User: The surface this minibinder covers spans helices, strands and loops of an archaeal RelE/ParE family toxin from a type II toxin-antitoxin system.

Target: MYLGKEVRVLLKDEAKDSFLELKKRTDKESLSIVASIERVIDILKDNPQFGDPIAKKQIPSSLKTNDIQNLYRIALSNYWRMLYTIKGDQVEIFLFVLSIVDHKGYDKLFGYK

Starting binder: DEEEDDEADFERYLEFKMELLERFGPAAKDEFNEVLDDSKSFREAFRAYASRTDDPEIRRLVEEFLQ

How do they meet?

Expert: Binder helix 1 lies against target I43, F50, A75 and L76, while helix 2 faces the target's charged D52, R73 and R81. All structures and binding changes here are computed, without confirmation by measurement. Each design swaps binder residues in the template, the best design so far.

User: What about K17L, K29Y and D37Y? Both lysines form salt bridges with target D52, and D37 pairs with target R73 and R81.

Expert: The design ranks lower, with no reliable placement. Removing so much charge pairing may be responsible, though no single swap can be blamed.

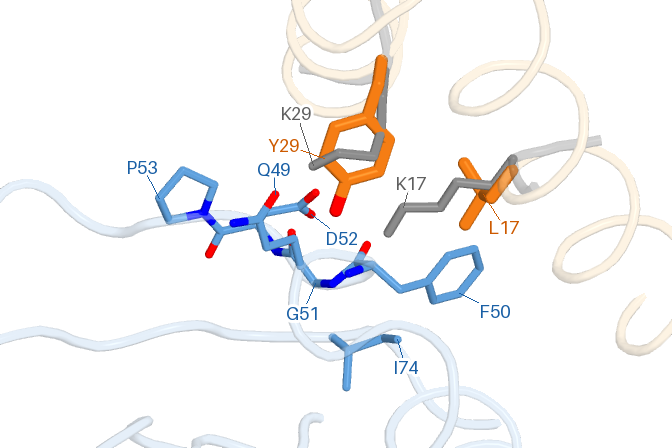
K29Y and K17L near target F50 and D52, with old side chains gray, new ones orange and target residues blue. Throughout, dashed lines are the polar contacts of just the one model drawn; the discussion ignores those that don't recur across predictions.

User: And F10Y, K17T and D30N? F10 touches target S36, L76 and S77; K17 and D30 adjoin target D52.

Expert: Predicted binding is about unchanged, so the template stays. The pose is uncertain, leaving the result unexplained.

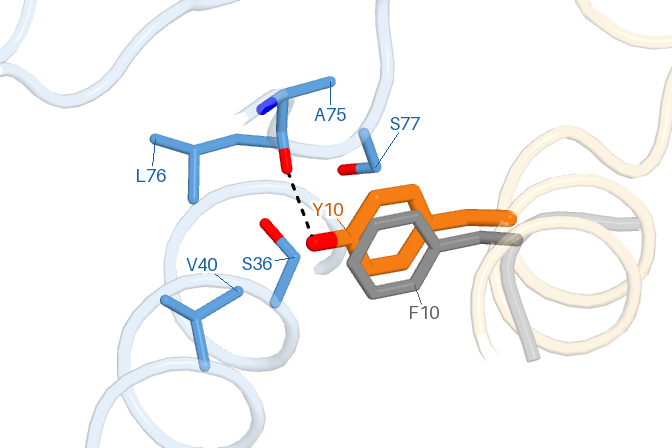
F10Y near target S36, L76 and S77.

User: What do E4P and L36M do? The old residues graze target K28 and A75, respectively.

Expert: The pair is predicted to be beneficial and enters the template. P4 makes no lasting contact, but M36 lies against target Y79 and forms a backbone hydrogen bond to it. Flexible methionine may fit that ring better.

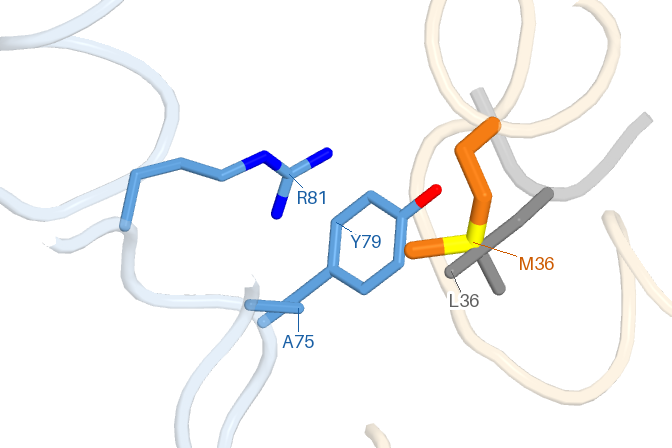
L36M near target A75 and Y79.

User: How about F16L and K40S? F16 has no stable target contact, and K40 brushes target Y79 and H103.

Expert: This design scores far above the template and replaces it. Neither position gains contacts, but binder D6 now hydrogen-bonds to target N78, and binder E7 meets target S32. The effect may be indirect.

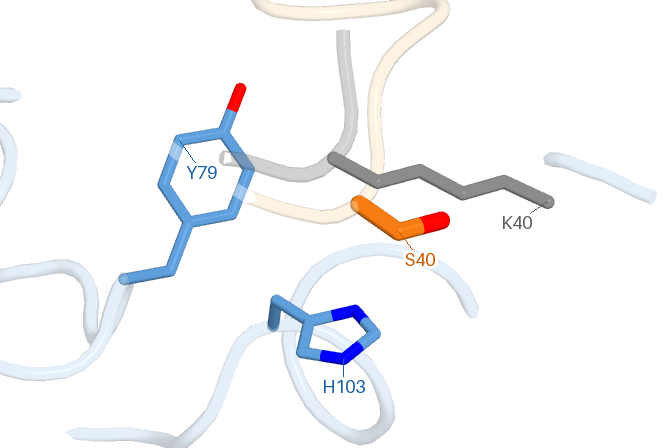
K40S near target Y79 and H103.

User: What of K17H, D30H and N33H? K17 touches target F50 and D52, N33 hydrogen-bonds to D52, and D30 now lacks a steady partner.

Expert: Predicted binding is improved, and all three are kept. H17 rests on target F50 and G51, hydrogen-bonding to the F50 backbone. H30 and H33 flank target D52, with H30 hydrogen-bonding to it. Histidine's polar ring may suit this loop by combining packing with hydrogen bonding.

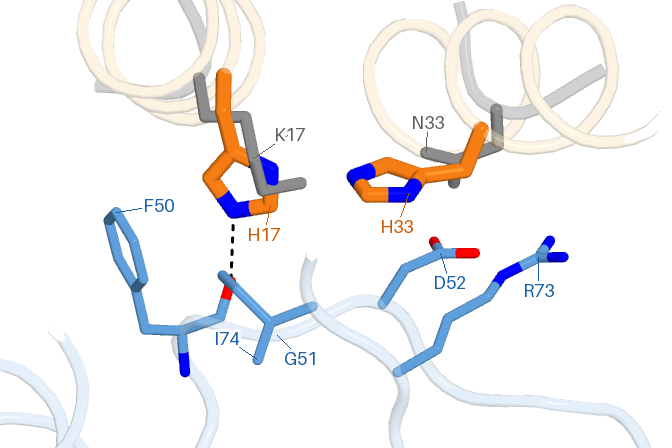
K17H and N33H near target F50, G51 and D52.

User: And E7R, L14M and S41T? E7 contacts target S32, L14 lies against target R39 and I43, and S41 skims target Y79.

Expert: They are computed to be strongly unfavorable. No dependable pose emerges, but reversing a charge or reshaping a packed side chain could unsettle helix 1.

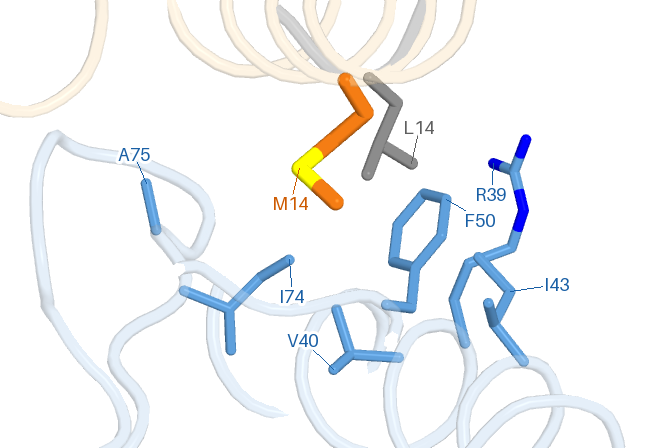
L14M near target R39, I43 and F50.

User: What about D6L and F10I? D6 hydrogen-bonds to target N78, and F10 nestles among target S36, V40, A75, L76 and S77.

Expert: The design ranks far lower, and its placement is unclear. Leucine's side chain cannot hydrogen-bond, and isoleucine may fill the ring's space poorly.

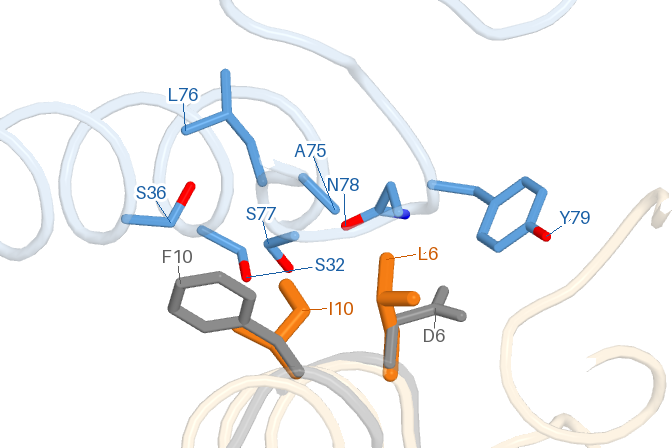
F10I and D6L near target L76, S77 and N78.

User: Suppose that same phenylalanine changes through F10V, alongside M18I? M18 touches target F50.

Expert: Predicted binding is sharply reduced, without a trustworthy pose. Since the tyrosine design is neutral, position 10 may need an aromatic ring, although none of these swaps occurs alone.

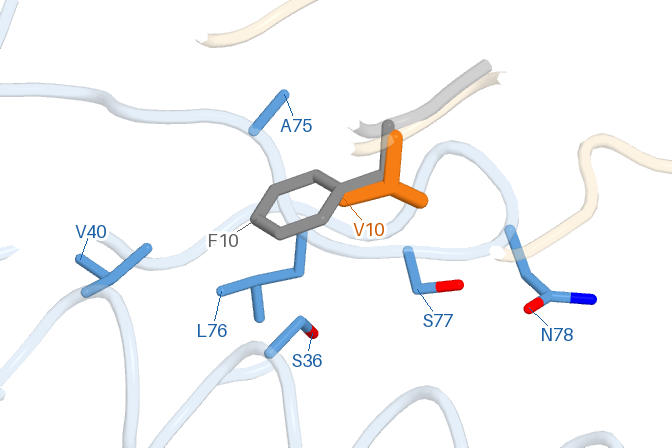
F10V near target V40, A75 and L76.

User: How do E11S, S39H and S41L fare? E11 pairs with target R39, S39 has a backbone hydrogen bond to target H103, and S41 grazes target Y79.

Expert: They score far below the template. New contacts are uncertain; losing the salt bridge or crowding the binder's loop could each contribute.

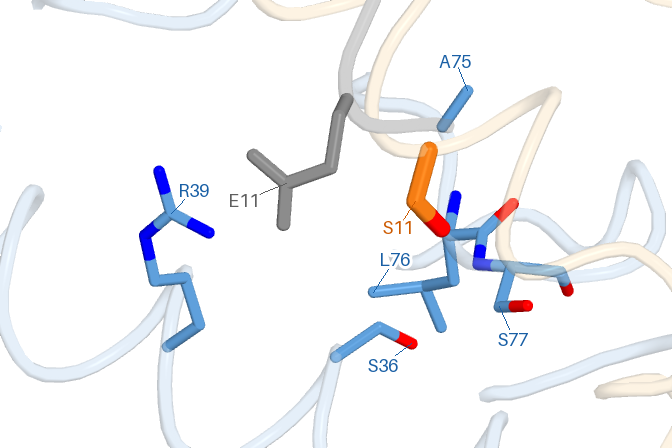
E11S near target S36 and R39.

User: And K29V, S41N and E64R? K29 bonds to target D52 and the G51 backbone, S41 grazes target Y79, and E64 has no steady partner.

Expert: The design ranks higher and becomes the template. V29 and N41 make only glancing contact, and R64 nothing stable. However, binder L14 regains target F50 and binder H33 reaches target R73, so repacking may outweigh the lost salt bridge.

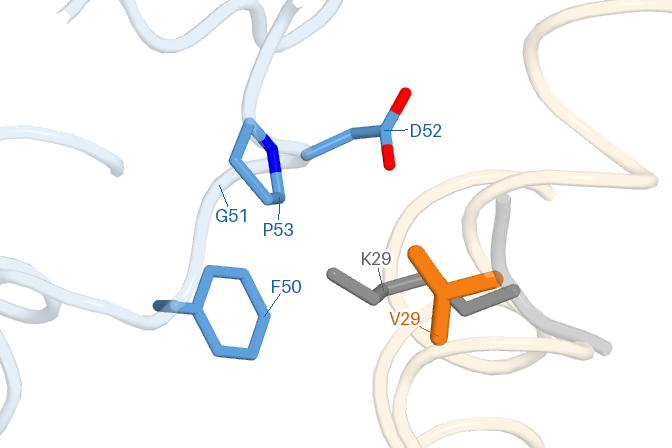
K29V near target G51 and D52.

User: What about E7D with S51R? E7 rests on target S32, while S51 lacks lasting contact.

Expert: They are predicted to be neutral and are not kept. D7 hydrogen-bonds to target S32, but binder F10 loses target A75, perhaps an even trade.

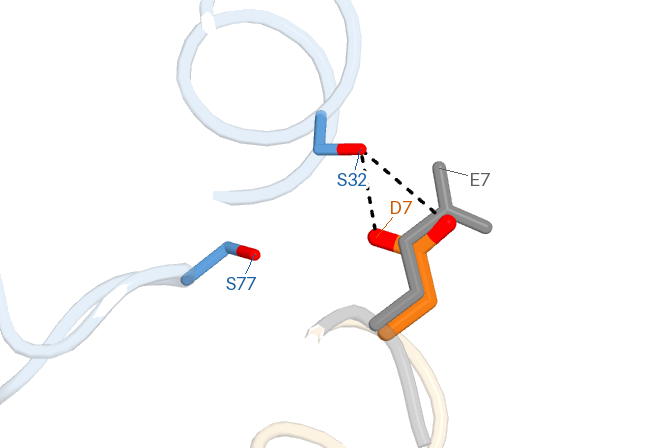
E7D near target S32 and S77.

User: And E7D with R43M, another position without a steady target partner?

Expert: The design ranks about level with the template, which stays. The same trade appears, and binder D37 also loses target Y112 at no evident cost.

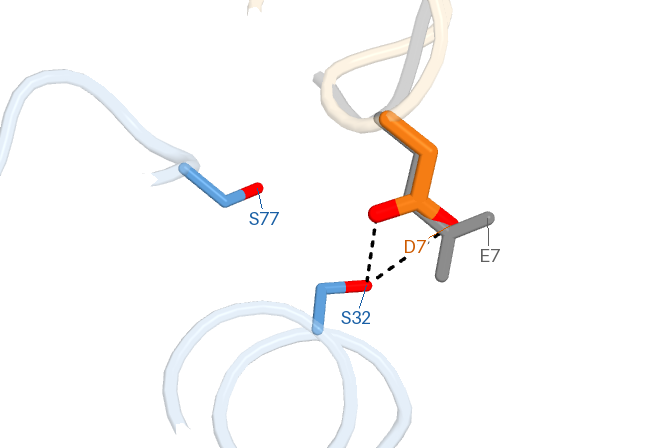
E7D beside target S32 and S77.

User: What happens with H17G, M18R and H33Q? H17 and M18 touch target F50, and H33 meets target D52 and R73.

Expert: The set is predicted to be highly deleterious, with no settled pose. Glycine may weaken the helix, and arginine brings charge to a hydrophobic contact.

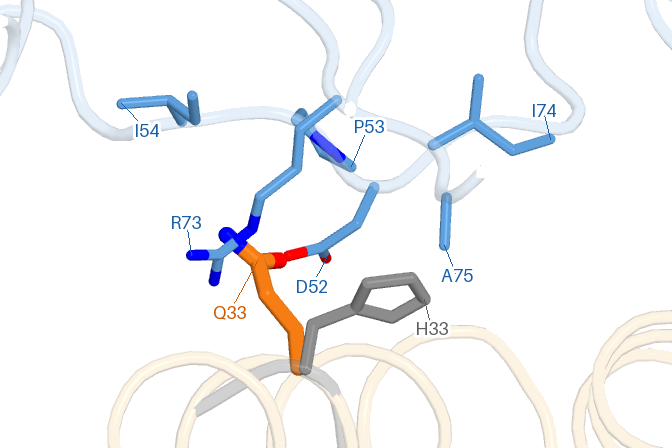
H33Q near target D52 and R73.

User: How about E11N, L21K and A45E? E11 pairs with target R39, L21 leans on target F50, and A45 brushes target Y79.

Expert: This design ranks far lower and cannot be placed reliably. Both designs lacking E11 suffer, suggesting its charge matters, though the new charges near aromatic rings could also hurt.

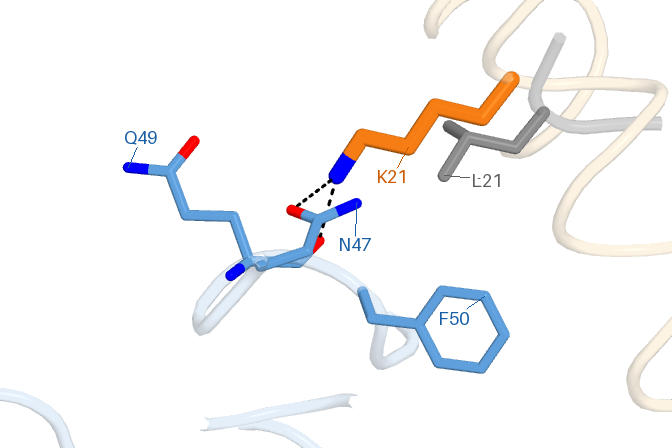
L21K near target N47 and F50.

User: What of E7D, at the target S32 contact, with E22R? E22 has no persistent target contact.

Expert: Predicted binding is essentially unchanged, and the template stays. D7 again hydrogen-bonds to target S32 as binder F10 loses target A75, suggesting that the shorter acid offers no net gain.

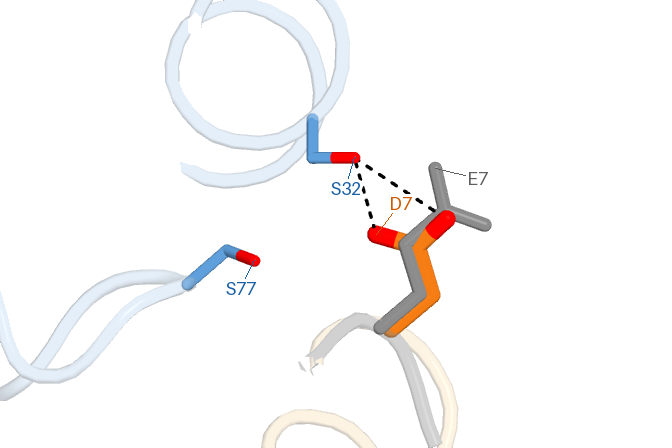
E7D with target S32 and S77.

User: And D6M, E7M and D37E? D6 and E7 touch target N78 and S32; D37 pairs with target R73 and hydrogen-bonds to target Y106 and Y112.

Expert: They are computed to be very unfavorable, leaving the pose unresolved. The methionines remove polar groups, and glutamate may be too long for the aspartate's network.

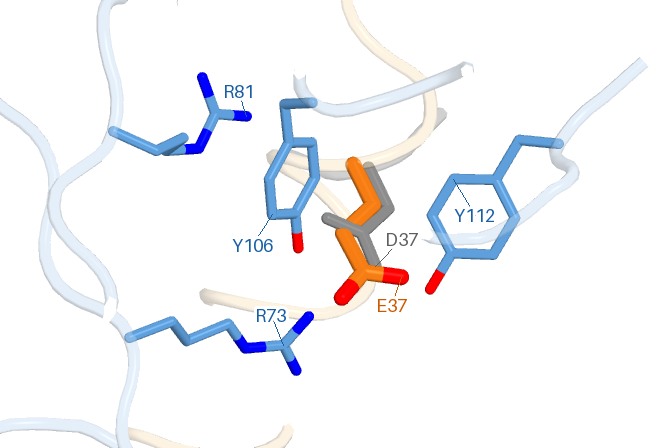
D37E near target R73, Y106 and Y112.

User: Which design is best overall?

Expert: The template carrying E4P, F16L, K17H, K29V, D30H, N33H, L36M, K40S, S41N and E64R ranks far higher than the start, with a confidently predicted interface.

Its sequence: DEEPDDEADFERYLELHMELLERFGPAAVHEFHEVMDDSSNFREAFRAYASRTDDPEIRRLVERFLQ

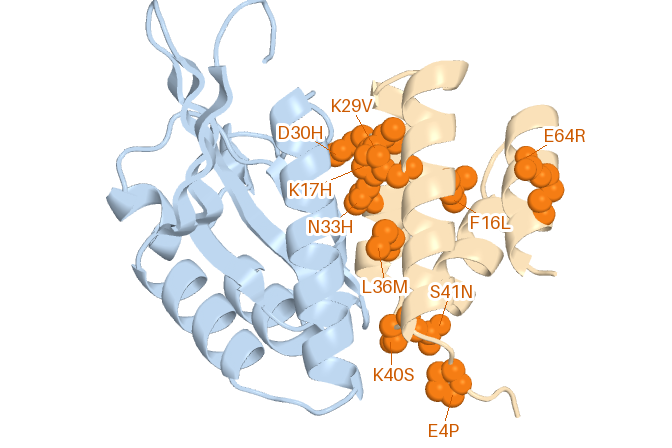
The final complex, with the target pale blue, the binder pale orange and changed side chains as orange spheres.

User: What does this target want from a binder?

Expert: On helix 1, the predictions favor an aromatic ring at position 10 and hydrophobic L14, M18 and L21 around target F50, with acidic D6 and E11 facing target N78 and R39. They also favor histidines at 17, 30 and 33 along the target's F50 to D52 loop, methionine at 36 against target Y79, and aspartate at 37 among target R73, Y106 and Y112.

They disfavor designs with branched aliphatic residues at 10, positive charges at 18 or 21, or replacements for the acids at 6, 11 and 37. Because the swaps come in groups, each preference remains an inference.